Mutational analysis of a nanobody against a putative short chain type protein from Sordariomycetes

A glutamate projecting from a helix is the most distinctive residue of the site examined here, on a putative short chain type protein from Sordariomycetes. Nearby lie several lysines, a β-strand and a second helix. The binder is a 125-residue nanobody (VHH). All structures and binding outcomes described here are computed, and none has been measured.

Target sequence: MTADTISLAGQVAIVTGSGRENGIGAAIALALARNGANVAVNYVSEASASRAETVAKRLKAVGARATIVQADISTPEGAAKLVQKTLEAFETDKVDILGTIWPTL

Starting nanobody sequence: EVQLLESGGGLVQPGGSLRLSCAASGRTISTYYMGWFRQAPGKGREFVATINPSGNFTYYGDSVKGRFTISRDNSKNTAYLQMNSLRAEDTAVYYCAASDRDYLVFDTPRSYDYWGQGTQVTVSS

The two are predicted to dock like this:
Amino acid sequence: MTADTISLAGQVAIVTGSGRENGIGAAIALALARNGANVAVNYVSEASASRAETVAKRLKAVGARATIVQADISTPEGAAKLVQKTLEAFETDKVDILGTIWPTL
Amino acid sequence: EVQLLESGGGLVQPGGSLRLSCAASGRTISTYYMGWFRQAPGKGREFVATINPSGNFTYYGDSVKGRFTISRDNSKNTAYLQMNSLRAEDTAVYYCAASDRDYLVFDTPRSYDYWGQGTQVTVSS
């Protein structure tokens, strides 16, 4: 067996700002997924849901588990929701990787 | 609470077609993700397809991609699965599922809270 030596196998990642298929967040999410991570794609509004769905589909195409999570991370309650729902989606008690993309970039 | 009822299953020859319906009651499904899963004897539930609330995003399991089409008609509170080019390995009980959660793993049964009773599809020569 030639193993894929992906160092992130089985790890759980959250990438904020990844719900835009052409954005930096989506690119980071895809790179993590290619290396074996399970990735949560965050989006805020219903208007952006289809873009997040498209990103999640791309992540699944490279063999990763992916979830979409609606949460407003500008509030502590929304940030906590993102983490909680990610743990539920991947049936885990920890998040291994947090990538955050803020609007100043 | 939404209740889901599948119909349209039956016996069909290889290469044939069937259309499954999933009628929802109790609540409108216009804000729900709808999915189809199937279970062959002795196996777990296999993901077949999902469709978002507006119908503009669909996602398919690799084994059915290109042959099956999921659709929905929100005015009739119903989702559909058009199954073409059926094969013996498509034989299974087909389940409709729905999710109104604020997260979703498209191909994982745990993401769907509402399930129908299933309808049998048998593909046999």

Residues are numbered sequentially along each chain, without an antibody numbering scheme. In the starting model, binder residues from all three antigen-binding loops surround target Glu53: Tyr33 from CDR1, Asn52 and Phe57 from CDR2, and Phe106 from CDR3. CDR3 also pairs with the target strand, through backbone hydrogen bonds from binder Asp102 and Leu104 to target Gln70 and Ile68. Each mutant is made from, and compared with, the best design so far, called the template.

1. The triple mutant N52E/T58I/D107S is a far poorer predicted binder than the starting design and is dropped. In the template, binder Asn52 hydrogen-bonds to target Glu53, Thr58 grazes target Lys57, and Asp107 forms a salt bridge with target Lys60. The mutant cannot be placed reliably on the target. A new carboxylate beside Glu53 and the removal of Lys60's partner are both plausible causes, but their effects cannot be separated.

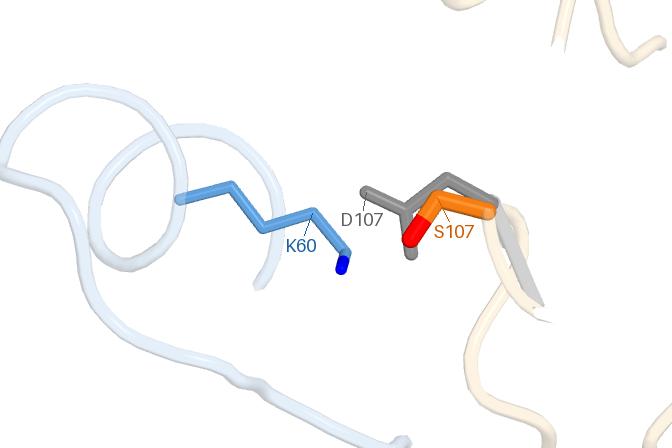
D107S is shown with target Lys60 on the earlier design's pose, with the old side chain gray, the new one orange and the target residue blue. In every panel, a dashed line is a polar contact in that particular model; only those that persist from model to model count as bonds in the text.

2. With F57Q in CDR2, computed binding goes down sharply, and the template stands. The ring of binder Phe57 lies against target Glu53 and Lys57, one helical turn apart, whereas the mutant has no well-defined binding mode. Both target side chains have nonpolar stems beneath their charged tips, which a flat hydrophobic ring probably covers better than a flexible amide can.

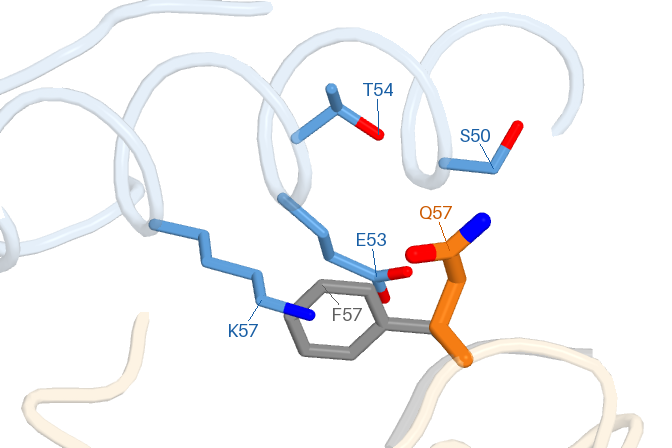
F57Q is overlaid on the earlier design's pose, with target Ser50, Glu53, Thr54 and Lys57.

3. S99N, in CDR3, leaves computed binding about level and is not kept. Neither serine nor asparagine makes a lasting contact with the target, which may be why this exchange of small polar side chains is tolerated.

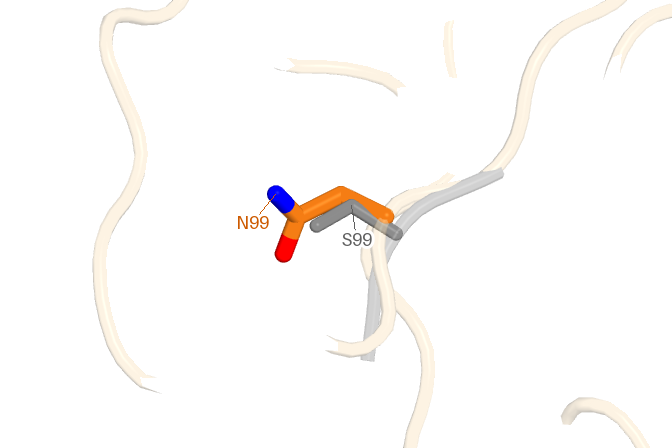
S99N is shown with no target residue close enough to draw.

4. The CDR2 mutant N56D comes out roughly even in the prediction, so the template is unchanged. Binder Asn56 has no stable partner on the target, while the aspartate brings a negative charge near target Glu53. Any repulsion between the two appears to cost little.

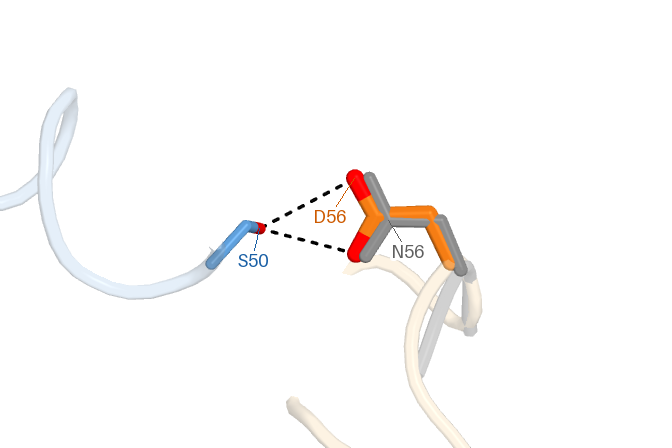
N56D is shown with target Ser50.

5. Combining Y33F, N52S and F106V puts the mutant far behind in the prediction, and it is discarded. In the template, binder Tyr33 and Asn52 both hydrogen-bond to target Glu53, and binder Phe106 rests against target Glu53 and Ile68. The mutations remove a hydroxyl, shorten a hydrogen-bonding side chain and replace a ring with a smaller group, and no dependable complex emerges. Disruption of the cluster around Glu53 is a likely cause, although no single mutation can be blamed.

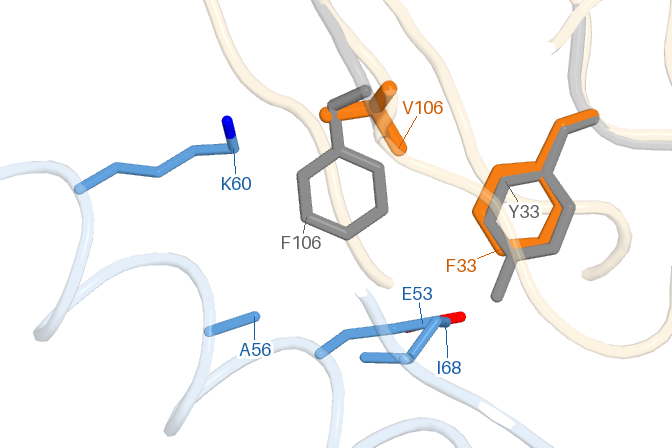
F106V and Y33F are overlaid on the earlier design's pose, with target Glu53, Ala56, Lys60 and Ile68.

6. The triple mutant P53R/N56D/V105I is a far better predicted binder and becomes the template. In CDR2, Pro53 has no lasting target contact, whereas Arg53 reaches target Glu46 and forms a salt bridge. In CDR3, Ile105 keeps the valine's contacts with target Thr67 and Ala89 and extends to target Phe90. Binder Leu104 also gains packing against target Ile68, and Asp56 again sits near target Glu53. Since N56D alone is about neutral, the gain probably comes from the new charge pair, the fuller hydrophobic packing, or both.

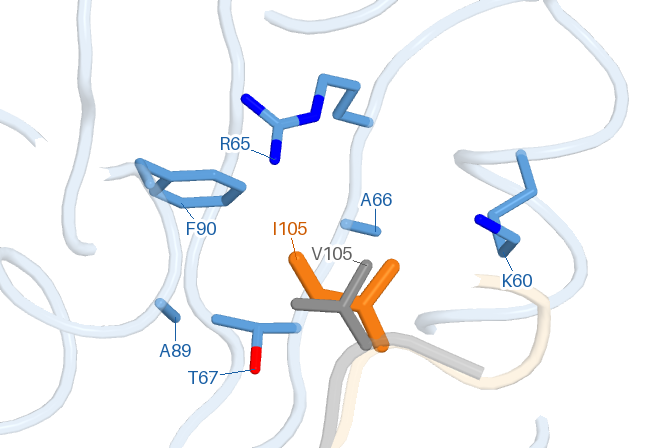
V105I is shown with target Lys60, Arg65, Ala66, Thr67, Ala89 and Phe90.

7. Y33W, in CDR1, sends computed binding steeply down and is rejected. In the current template, binder Tyr33 hydrogen-bonds to target Glu53 and lies against both that residue and target Ile68. With tryptophan, the nanobody's position becomes uncertain. The indole is bulkier and lacks the phenolic hydroxyl, so it may neither fit the space nor reproduce the hydrogen bond.

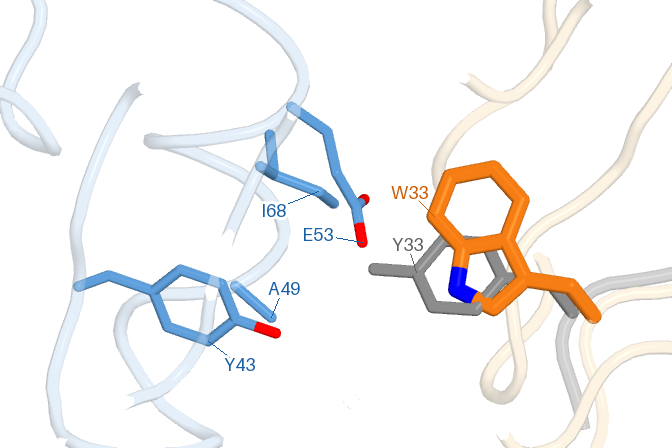
Y33W is shown with target Tyr43, Ala49, Glu53 and Ile68.

8. The CDR3 mutant D113N comes out ahead in the prediction and is adopted as the template. Neither aspartate nor asparagine contacts the target consistently. Elsewhere, binder Tyr103 loses its packing against target Val69, as does binder Phe106 against target Ile68. The contacts do not explain the improvement.

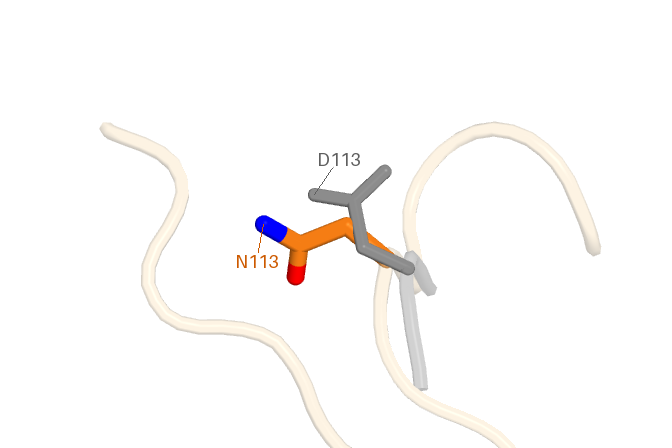
D113N is shown with no target residue within drawing range.

9. With F57Y, Y59Q and D107E together, computed binding goes down by a wide margin, and none is retained. In the template, binder Phe57 and Tyr59 cover target Glu53, Lys57 and Lys60 along one helix face, while binder Asp107 pairs with Lys60. The mutant's placement is too uncertain to assign new contacts. The added hydroxyl, the lost ring or the longer acid could each disturb this arrangement.

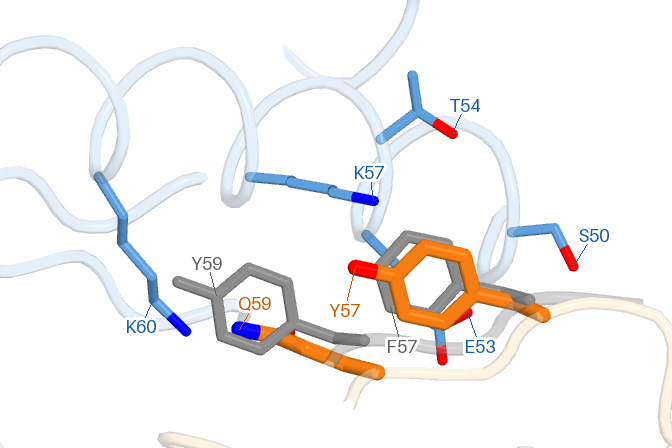
F57Y and Y59Q are shown with target Ser50, Glu53, Thr54, Lys57 and Lys60.

10. F57R gives a much poorer predicted binder, so phenylalanine stays. The ring that covers target Glu53 and Lys57 is gone, and the model finds no convincing arrangement of the two proteins. Arginine could in principle pair with Glu53, but it would also bring positive charge toward Lys57. Taken with F57Q, the result suggests that this position needs a nonpolar surface more than a polar partner.

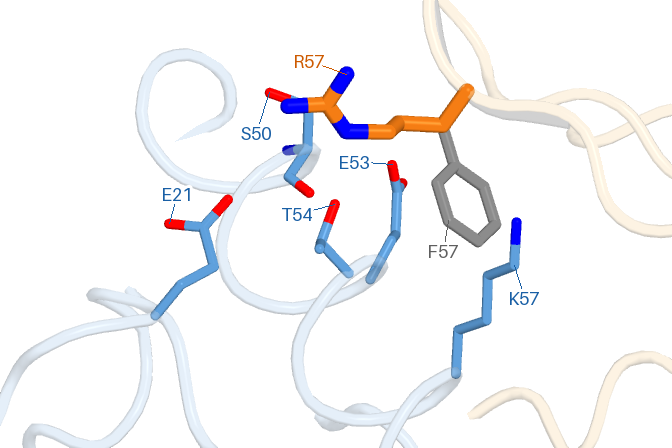
F57R is overlaid on the earlier design's pose, with target Glu21, Ser50, Glu53, Thr54 and Lys57.

11. The triple mutant Y33R/F57N/R110V comes out far behind in the prediction and is set aside. It removes two binder rings from around target Glu53. It also removes CDR3 Arg110, which, despite lying near the like-charged target Arg65, forms a salt bridge with target Glu91 and hydrogen-bonds to the backbone of target Glu88 and Ala89. No reliable complex results. Because positions 33 and 57 are each sensitive to other substitutions, the cost of R110V itself is unknown.

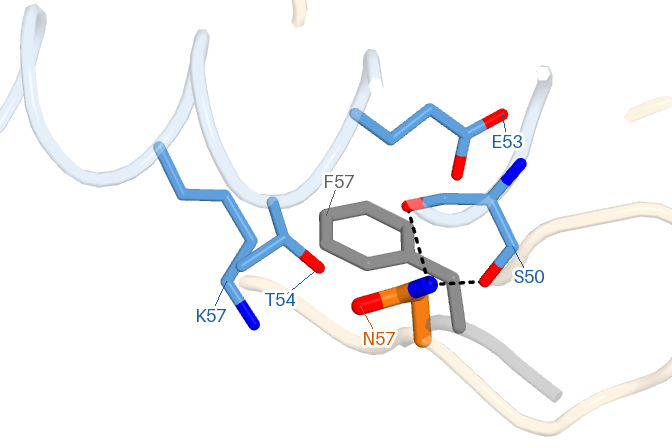
F57N is shown with target Ser50, Glu53, Thr54 and Lys57.

12. T58D, in CDR2, makes little difference to computed binding and is not carried forward. Threonine and aspartate both only brush target Lys57, and the added negative charge forms no salt bridge with it.

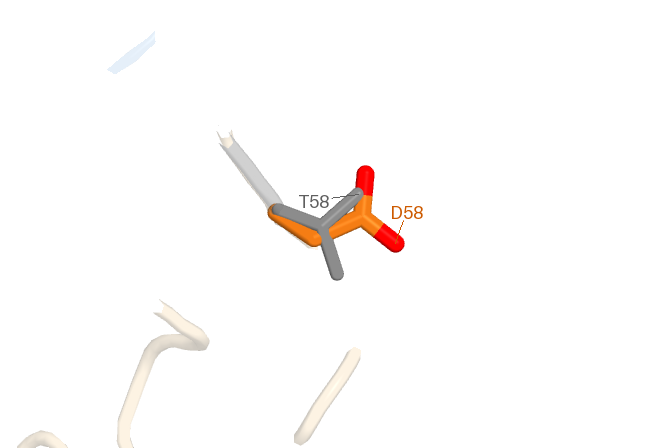
T58D is shown with no target residue near enough to include.

13. With Y103T in CDR3, computed binding goes down heavily, and the template keeps its tyrosine. Binder Tyr103 spans target Lys85, Glu88 and Ala89 on the second helix, while threonine reaches only Lys85. Binder Tyr33 and Leu104 also lose their packing against target Ile68, and Asp102 its packing against Lys85. The short side chain probably leaves this helix poorly covered and loosens the neighboring interface.

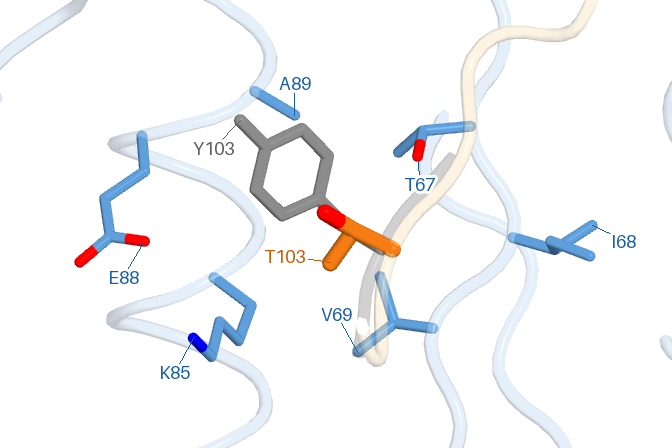
Y103T is shown with target Thr67, Ile68, Val69, Lys85, Glu88 and Ala89.

14. Y103H, at the same position, yields a far poorer predicted binder and is not kept. Histidine still touches target Lys85, Glu88 and Ala89. Binder Phe106 regains its contact with target Ile68, while binder Asp102 no longer lies against Lys85. These modest shifts do not account for so large a drop. Both substitutions are consistent with a need for the larger, more hydrophobic ring of tyrosine.

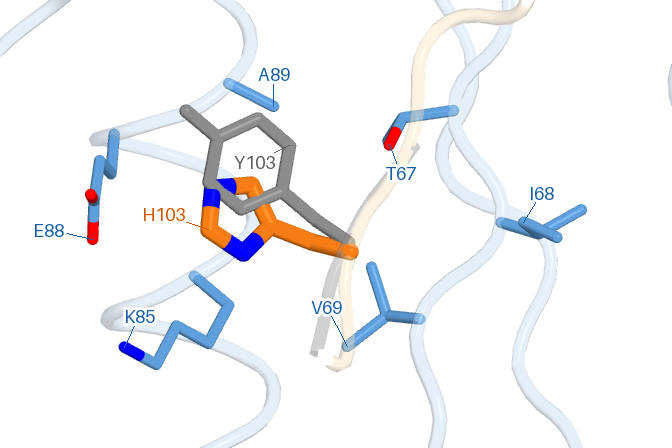
Y103H is shown among target Thr67, Ile68, Val69, Lys85, Glu88 and Ala89.

15. The CDR3 mutant I105M is about on a par with the template in the prediction, and isoleucine remains. Methionine preserves the contacts with target Thr67, Ala89 and Phe90 and adds one with target Arg65. This patch seems to accept hydrophobic side chains of different shapes, with no clear benefit from the extra reach.

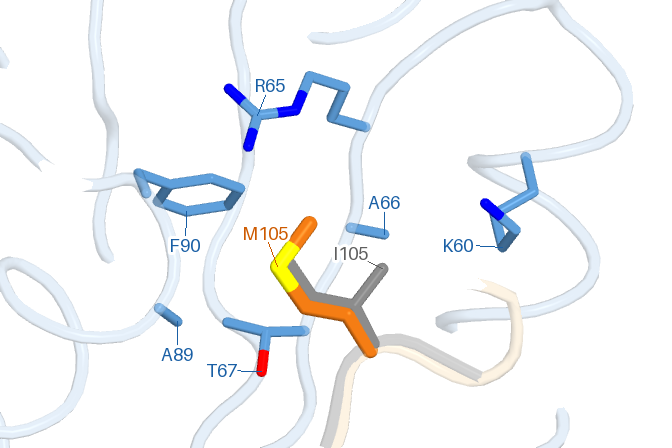
I105M is shown with target Lys60, Arg65, Ala66, Thr67, Ala89 and Phe90.

16. With T58S, computed binding is essentially unchanged, and the template stands. Serine gives up the glancing contact with target Lys57, while binder Arg53 gains a hydrogen bond to target Tyr43. As with T58D, the side chain at position 58 appears to contribute little, although both of its neighbors sit on the target helix.

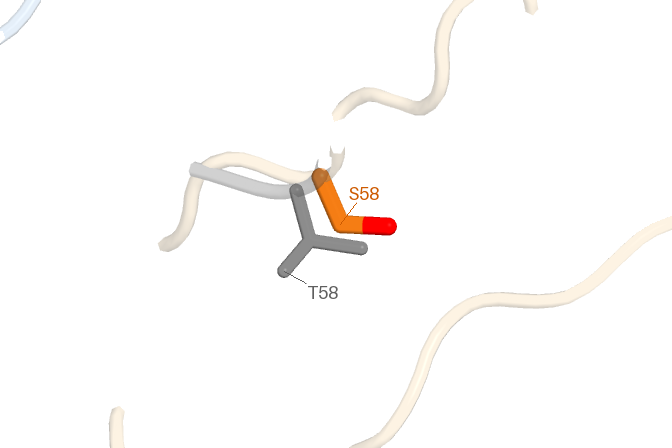
T58S is shown with no target residue close enough to appear.

17. With T108E in CDR3, computed binding goes up, and the mutation is kept. Binder Thr108 has no persistent target contact, whereas Glu108 forms a salt bridge with target Arg65. This added pair is the likely source of the gain, and it may also offset repulsion between Arg65 and the nearby binder Arg110.

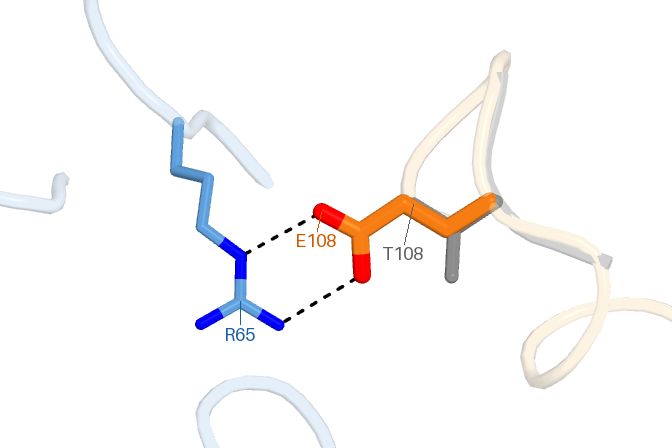
T108E is shown with target Arg65.

The best design overall is mutant 17, which carries P53R, N56D, V105I, T108E and D113N. It is a far better predicted binder than the starting nanobody, and its interface is modelled with confidence.

Final nanobody sequence: EVQLLESGGGLVQPGGSLRLSCAASGRTISTYYMGWFRQAPGKGREFVATINRSGDFTYYGDSVKGRFTISRDNSKNTAYLQMNSLRAEDTAVYYCAASDRDYLIFDEPRSYNYWGQGTQVTVSS

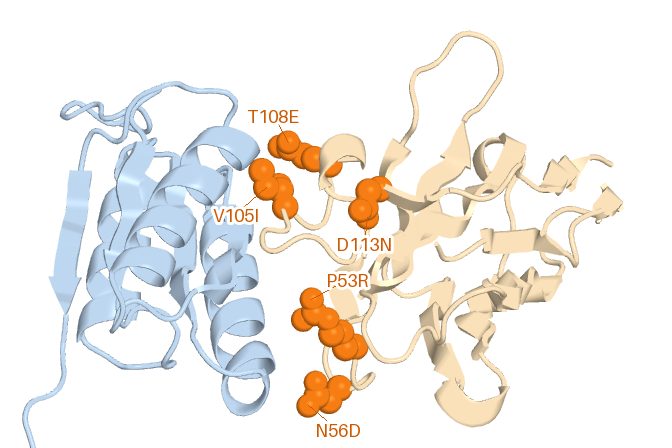
The whole final complex is shown with the target pale blue, the binder pale orange and the side chains that differ from the start as orange spheres.

Against this target, the predictions favor aromatic side chains on both helices, with the CDR3 backbone at positions 102 and 104 paired to the strand. Single mutations give the clearest support to binder Tyr33, which hydrogen-bonds to target Glu53; Phe57, which covers target Glu53 and Lys57; and Tyr103, which lies across target Lys85, Glu88 and Ala89. Binder position 105 suits a hydrophobic residue long enough to reach target Phe90, either isoleucine or methionine. Binder Asn52, Tyr59, Phe106, Asp107 and Arg110 also make contacts and seem worth preserving, although they are changed only alongside other mutations.

Around this core, the predictions favor charged side chains that reach an opposite charge: binder Glu108 for target Arg65 and, less certainly, Arg53 for target Glu46. They also prefer asparagine to aspartate at binder position 113, for no evident reason, and are largely indifferent to the single mutations at 56, 58 and 99. The changes they argue against are tryptophan at 33, a flexible polar or positive side chain at 57, a smaller polar residue at 103, and combinations that strip rings and hydrogen bonds from around target Glu53.